# Side-chain requirements of a nanobody against a bacterial methyltransferase-domain protein

A protein surface rich in alanine, leucine and proline poses a chemical problem for a binder: these side chains offer no hydrogen bonds, so recognition must draw on shape, exposed backbone and neighbouring polar residues. The site considered here, formed by helices and loops of a bacterial methylated-DNA-[protein]-cysteine S-methyltransferase DNA binding domain-containing protein, was of this kind.

Target sequence: MDDFYSRIYALVAAIPPGKVATYGQIAELAGKPRGARAVGWAMHSTPRALHLPCHRVVNRSGTLAPTGVFDAPEVQRAMLEAEGVGFLPDGRIDLARHLWERGPAQQEGPGAPAVES

Starting nanobody (VHH) sequence: QVQLQESGGGLVQAGGSLRLSCAASGSISKNAFMGWYRQAPGKQRELVAHSLSETIMLYADSVKGRFTISRDNAKNTVYLQMNSLKPEDTAVYYCNAIEVREGRKPIEYWGQGTQVTVSS

The two are predicted to dock like this:
Amino acid sequence: MDDFYSRIYALVAAIPPGKVATYGQIAELAGKPRGARAVGWAMHSTPRALHLPCHRVVNRSGTLAPTGVFDAPEVQRAMLEAEGVGFLPDGRIDLARHLWERGPAQQEGPGAPAVES
Amino acid sequence: QVQLQESGGGLVQAGGSLRLSCAASGSISKNAFMGWYRQAPGKQRELVAHSLSETIMLYADSVKGRFTISRDNAKNTVYLQMNSLKPEDTAVYYCNAIEVREGRKPIEYWGQGTQVTVSS
């Protein structure tokens, strides 16, 4: 679909500061529930001009991977902490507090919330 | 080949308003993102506003509540309404378009810029 990637980038832009979303969550919201791998690829190829908050897209376990979009996981952690994201004692993101919730049902179509930067 | 042409820049007194336009020539996807950046002398270029969808827009904190981005897809044109202008809004304003392609790197286009000068 020609606009799946556009929906990925728009959704990532919409993640509020202090919240995170998983690759699978973004894929589902963008309309391809099994497209988490495509979301991963998109995060490595983001439009440079937008400076998208890719640090807010994380794996389901809440661990910071060394091979992610960032050169070092400590950079991603610092960015999330500056936005008020908490971490558990074992170093994982406190997903119970910080997972972006768009509701229990999938939201579809053009009603995505506006993003303020 | 996509070319971006900005218009509507100029000199205006503080508190005034300007409306910038950017027309994309050539064949650009209706799903392309379009927006505005600015660069003041001695500063890095910064995002001003970007239209990512009909409902998702990005704004720099410094312009929220004063600037409004809008888009006419039939004309492949993006607009920036700038109200309550301040001297610190003085900069060259650049139009940007981003063509998002499935499985491929996005293509970025930039205009040549239009000067906005806000006098005190």

All structures and changes in binding were computed, and none was measured experimentally. In each round, a script introduced mutations into the template, the best design up to that point. Residues are numbered sequentially along each chain, without an antibody numbering scheme, and all mutations were in the binder.

## CDR1 and CDR3

In round 1, Phe33 to Ser with Val100 to Tyr seemed to diminish predicted affinity. Phe33 had rested against target Ser6, Tyr9 and Leu50, whereas serine only grazed target Met1. In a shifted pose, Tyr100 retained target Tyr9 but exchanged Tyr5 for Met1 and Pro47, and binder Pro106 reached target Ser45. The new contacts may not have compensated for the lost phenyl ring.

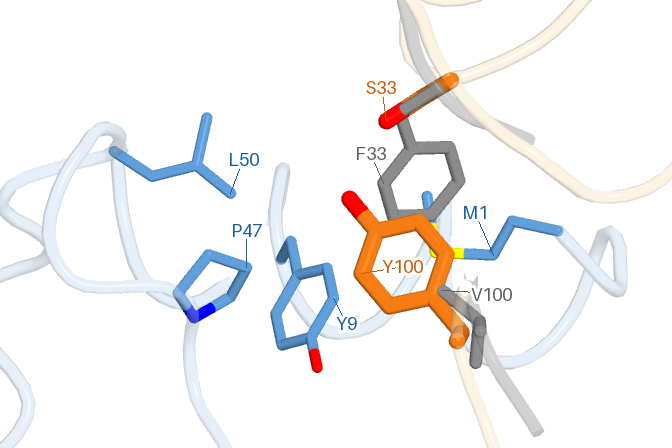
Phe33 to Ser and Val100 to Tyr (old side chains gray, new orange) near target Met1, Tyr9, Pro47 and Leu50 (blue), with the old binder superposed on the new pose. The close-ups each come from a single predicted structure, whose polar contacts are dashed; some don't hold up in repeat predictions, and the text doesn't count them.

In round 2, the modelled interface after Ile98 to Val and Val100 to Phe was far less stable. Ile98 had contacted target Pro47 and Leu50, and Val100 target Tyr5 and Tyr9; the variant could not be placed reliably. Shrinking one side chain while enlarging the other may have spoiled the fit.

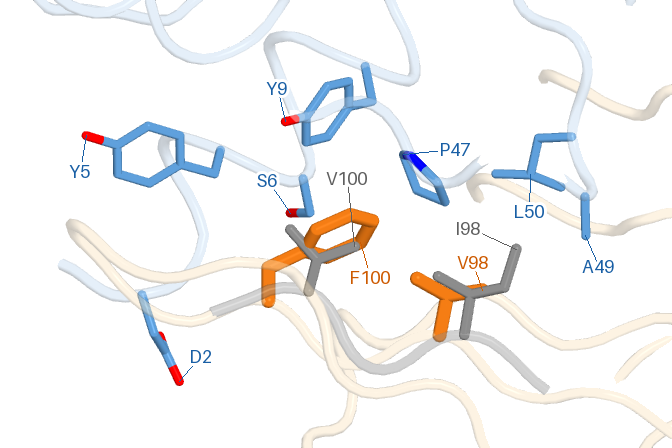
Ile98 to Val and Val100 to Phe, with target Tyr5, Tyr9, Pro47 and Leu50.

In the presence of Asn96 to Leu and Glu108 to Asp (round 3), predicted binding appeared greatly diminished. Asn96 had only brushed target Ala49, while Glu108 had hydrogen-bonded to the backbone of target Arg48 and Ala49. The shorter aspartate might not reach as far, but no dependable pose emerged and neither mutation was isolated.

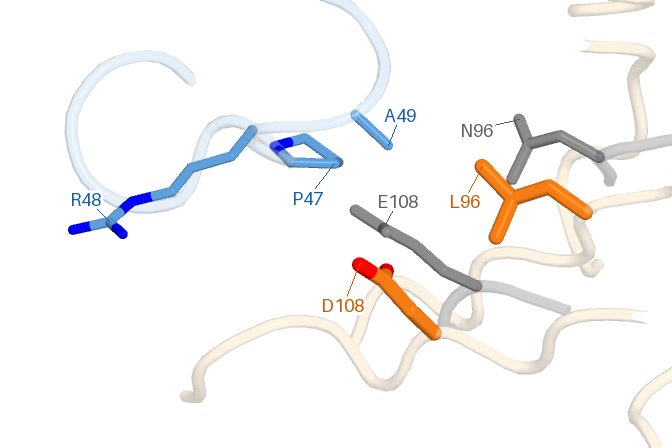
Asn96 to Leu and Glu108 to Asp, with target Pro47, Arg48 and Ala49.

Round 4 considered Phe33 to Leu with Ile98 to Leu, which sharply worsened predicted binding. Both original residues had contacted target Leu50, and the variant had no well-defined placement. Preserving hydrophobic character was apparently insufficient.

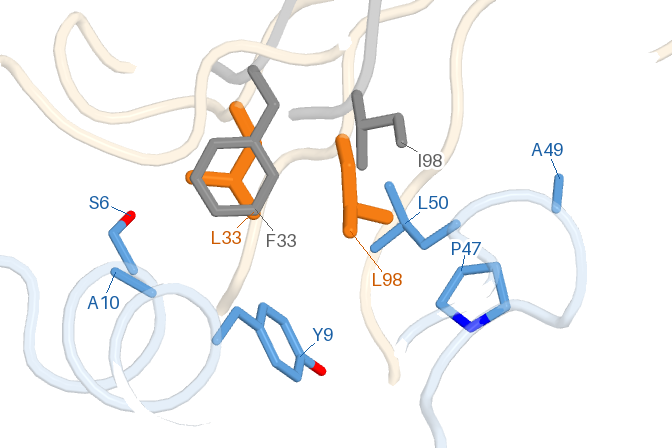
Phe33 to Leu and Ile98 to Leu, with target Ser6, Tyr9, Pro47 and Leu50.

For the Asn31 to Ala variant of round 5, computed affinity was lower than the template's. Asn31 had lightly touched target Asp3 and Ser6, and alanine kept only the slight contact with Ser6. The amide plausibly provided a useful polar partner for target Asp3.

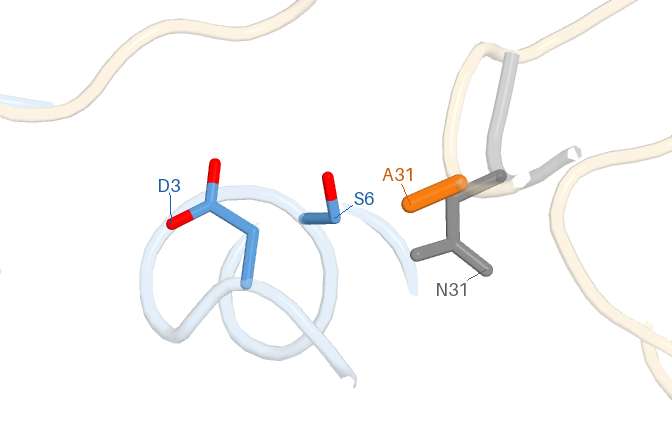
Asn31 to Ala, with target Asp3 and Ser6.

With Ile98 to Tyr (round 6), the binder was predicted to hold the target much less firmly. No credible pose replaced the packing against target Pro47 and Leu50, perhaps because the phenol ring was too large for that space.

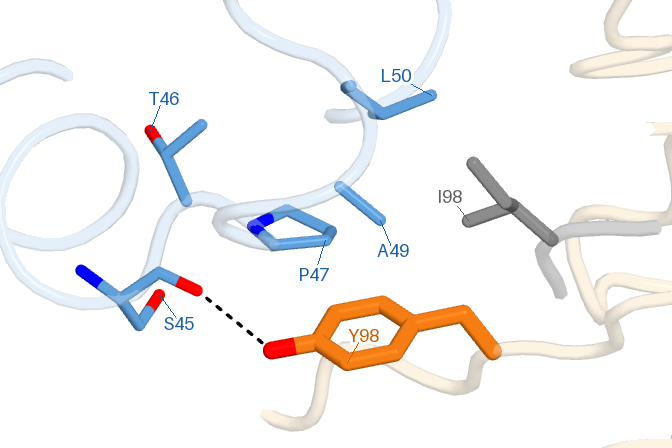
Ile98 to Tyr, with target Ser45, Thr46, Pro47, Ala49 and Leu50.

In round 7, Ile98 to Leu alone seemed to diminish predicted affinity greatly. The binder's position became uncertain, and this mutation could by itself have accounted for round 4. Because leucine and isoleucine differ only in branching, the surface of target Pro47 and Leu50 appeared to select for shape as well as size.

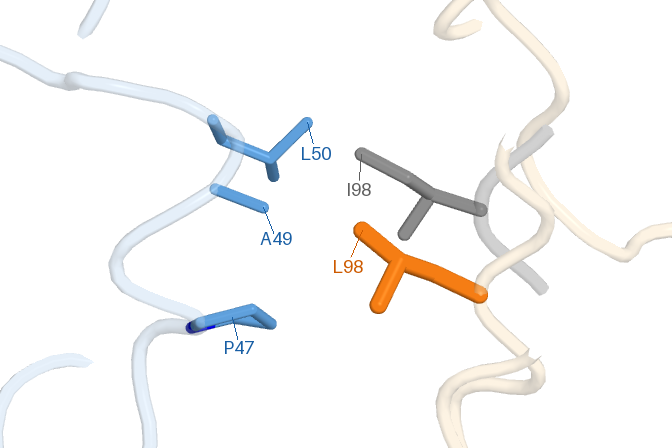
Ile98 to Leu, with target Pro47, Ala49 and Leu50.

The modelled interface after Phe33 to Thr (round 8) was far less stable. No reliable geometry was obtained, but a small, polar threonine probably could not span target Ser6, Tyr9 and Leu50 as the ring had. The contacts did not establish why the serine-containing pair of round 1 suffered less.

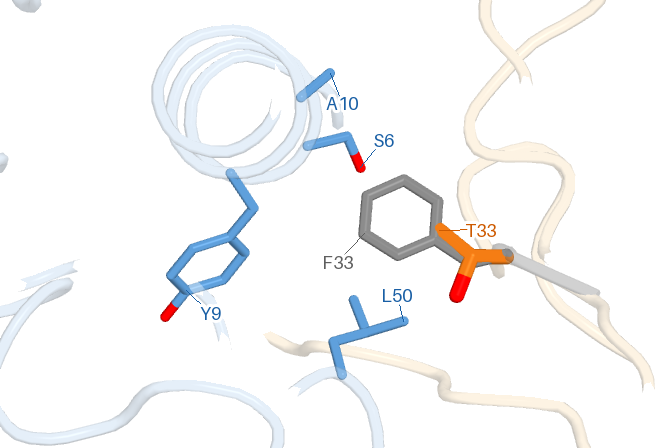
Phe33 to Thr, superposed on the template pose, with target Ser6, Tyr9, Ala10 and Leu50.

## CDR2 and CDR3

In the presence of Ile56 to Leu (round 9), predicted binding appeared much diminished. Ile56 had lain against target Ala10 and Ala14, and the variant lacked a trustworthy pose. Alanine methyl groups form a shallow, fairly rigid surface that may adapt poorly to altered branching.

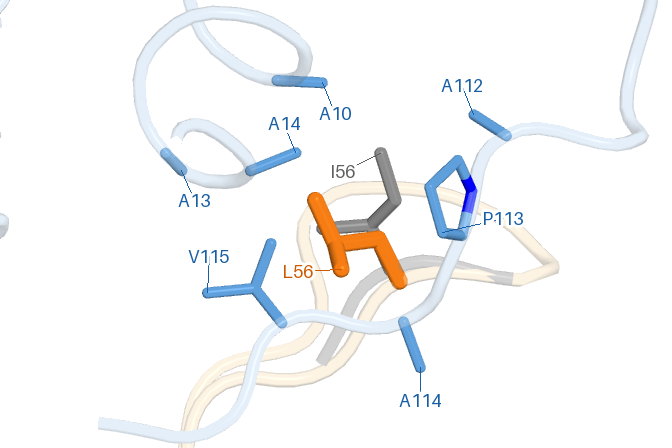
Ile56 to Leu, superposed on the template pose, with target Ala10, Ala13 and Ala14.

Round 10 considered Ile98 to Arg with Gly103 to Tyr, which severely worsened predicted binding. Gly103 had made only glancing contact with target Tyr5 and Trp41, and the new contacts could not be assigned. A charged arginine would be expected to suit target Pro47 and Leu50 poorly, although the loss of a flexible glycine may also have mattered.

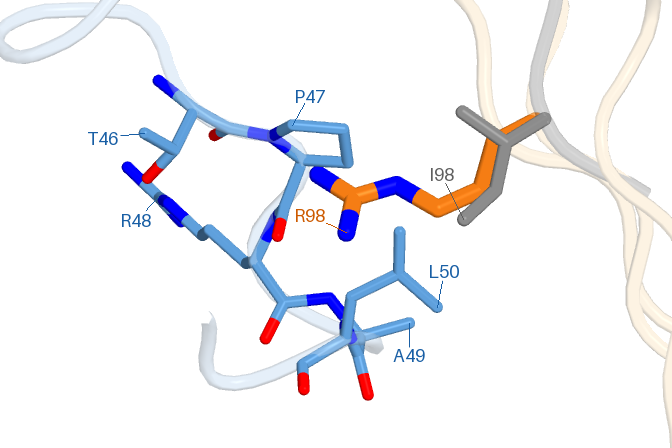
Ile98 to Arg, superposed on the template pose, with target Thr46 through Leu50.

For the variant combining His50 to Tyr and Glu108 to Ser (round 11), computed affinity was far lower, and the starting design remained the template. No convincing pose was found. Tyrosine may have crowded target Leu50, against which binder His50 had rested, or serine may have been too short to reach the backbone of target Arg48 and Ala49.

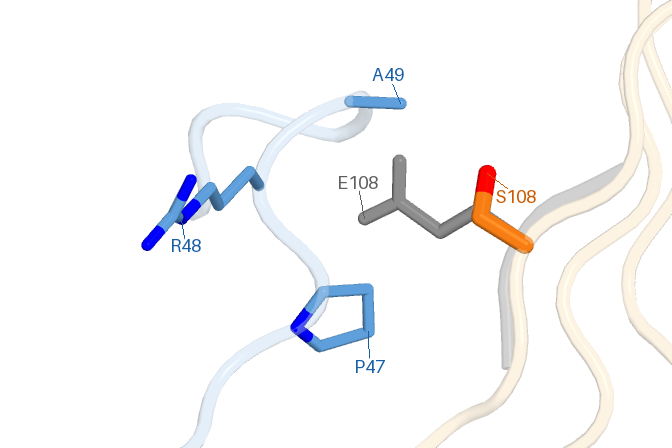
Glu108 to Ser, superposed on the template pose, with target Pro47, Arg48 and Ala49.

With Met57 to Lys and Pro106 to His (round 12), the binder was predicted to hold the target more firmly, and this variant became the template. Neither residue at position 57 made a persistent target contact. His106 kept proline's contact with target Pro47, added packing against target Tyr9, and hydrogen-bonded to both Tyr9 and the backbone of target Ser45. An imidazole can both pack and form hydrogen bonds, making His106 the likelier contributor, but the mutations were not tested separately.

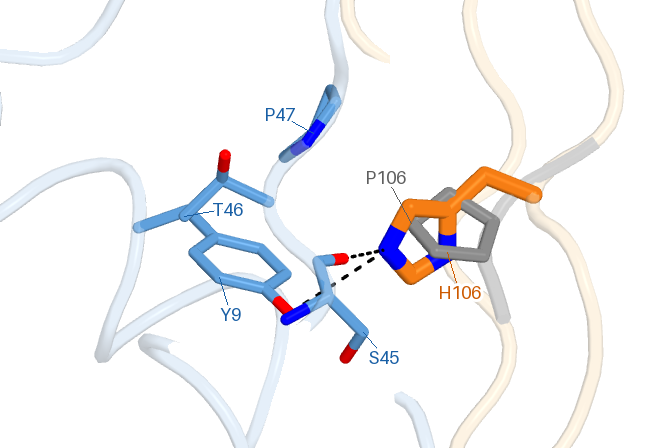
Pro106 to His, with target Tyr9, Ser45, Thr46 and Pro47.

In round 13, His50 to Gly with Glu102 to Asp seemed to diminish predicted affinity drastically. In the template, His50 contacted target Leu50, while Glu102 lay against target Tyr5 and hydrogen-bonded through its own backbone to target Asp2. The variant's placement was unresolved. Glycine may have left a cavity, and aspartate would offer Tyr5 less aliphatic surface.

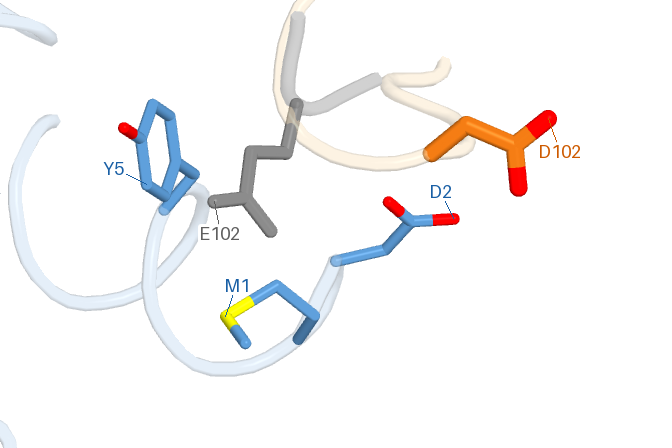
Glu102 to Asp, superposed on the template pose, with target Met1, Asp2 and Tyr5.

## The CDR3 base beside target Arg48

The modelled interface after Glu108 to Tyr (round 14) was plausibly more stable, and the mutation was carried into the template. By this stage Glu108 only skimmed target Arg48 and Ala49. Tyrosine restored a hydrogen bond to the Arg48 backbone, although binder His106 lost its hydrogen bond to target Tyr9. A long side chain with a polar tip may suit this position, consistent with the earlier pairs containing the shorter aspartate and serine.

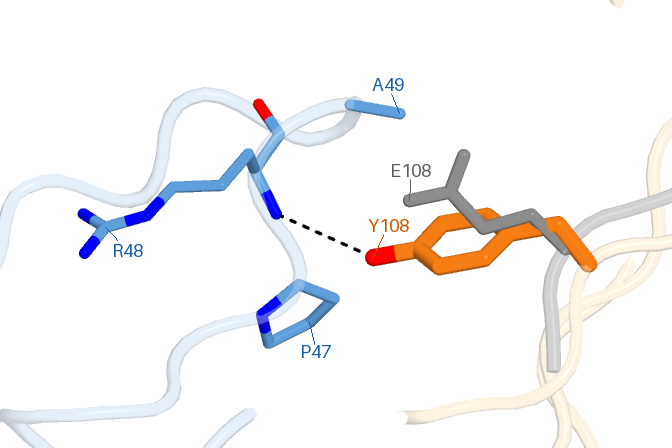
Glu108 to Tyr, with target Pro47, Arg48 and Ala49.

## The two ends of the target's N-terminal helix

In the presence of Leu58 to Arg and Glu102 to Gly (round 15), predicted binding appeared essentially unaffected, and the template was retained. Arg58 kept the contact with target Ala13 and traded packing against target Leu50 for a hydrogen bond to its backbone. Gly102 lost target Tyr5 but preserved the main-chain bond to target Asp2. The mutations may each have been neutral or may have offset one another.

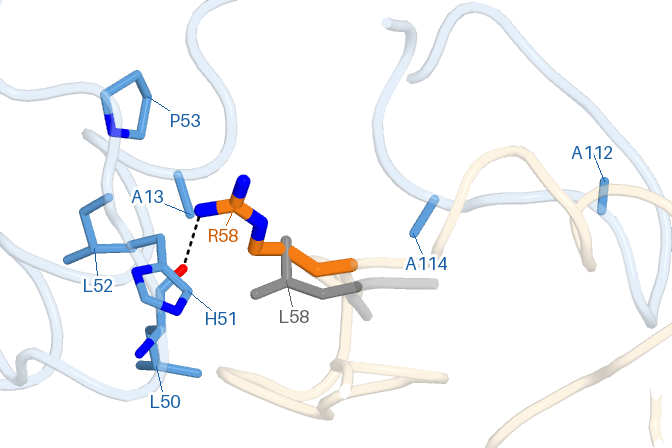
Leu58 to Arg, with target Ala13 and Leu50 through Pro53.

Round 16 considered Glu102 to Gln, which tended to leave predicted binding alone and was not adopted. Glutamine preserved both the main-chain hydrogen bond to target Asp2 and the contact with target Tyr5, suggesting that the negative charge mattered little.

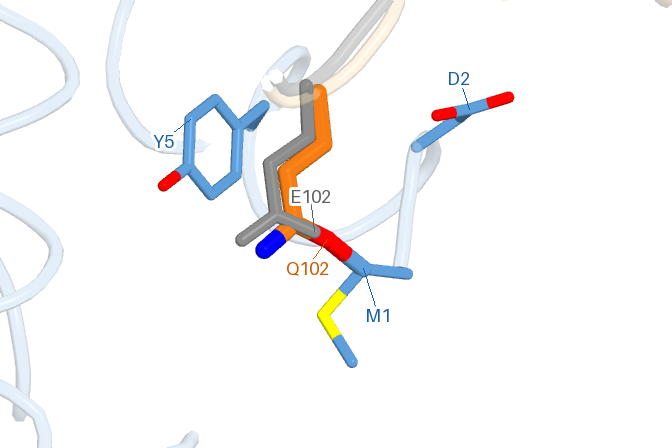
Glu102 to Gln, with target Met1, Asp2 and Tyr5.

## The whole interface

The best design was that of round 14, carrying Met57 to Lys, Pro106 to His and Glu108 to Tyr. Its predicted binding was far better than that of the starting nanobody, although confidence in the modelled interface was moderate.

Final sequence: QVQLQESGGGLVQAGGSLRLSCAASGSISKNAFMGWYRQAPGKQRELVAHSLSETIKLYADSVKGRFTISRDNAKNTVYLQMNSLKPEDTAVYYCNAIEVREGRKHIYYWGQGTQVTVSS

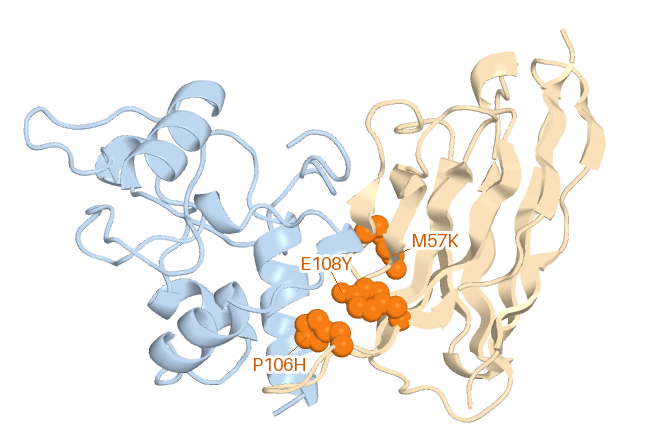
The final complex, with the target in pale blue, the binder in pale orange and the side chains that differ from the start as orange spheres.

The predictions favored a closely fitted, largely nonpolar surface around target Leu50, supplied by binder Phe33, His50, Leu52, Leu58 and Ile98, with Ile56 over target Ala10 and Ala14 and Val100 against target Tyr5 and Tyr9. Single mutations supported keeping the aromatic ring at binder position 33 and isoleucine at 56 and 98.

Around this core, they favored polar groups able to reach their partners: binder Asn31 for target Asp3, and binder His106 and Tyr108 for the target backbone at Ser45 and Arg48, alongside the bond from framework Tyr37 to the backbone of target Ala49. Binder position 102 accepted glutamine, and also glycine when paired with Arg58.

The changes to avoid in the binder, by these predictions, were leucine at 56 or 98, tyrosine at 98, threonine at 33 and alanine at 31. Replacing His50 or Val100, or shortening residue 108, was also disfavored, although that evidence came only from paired mutations.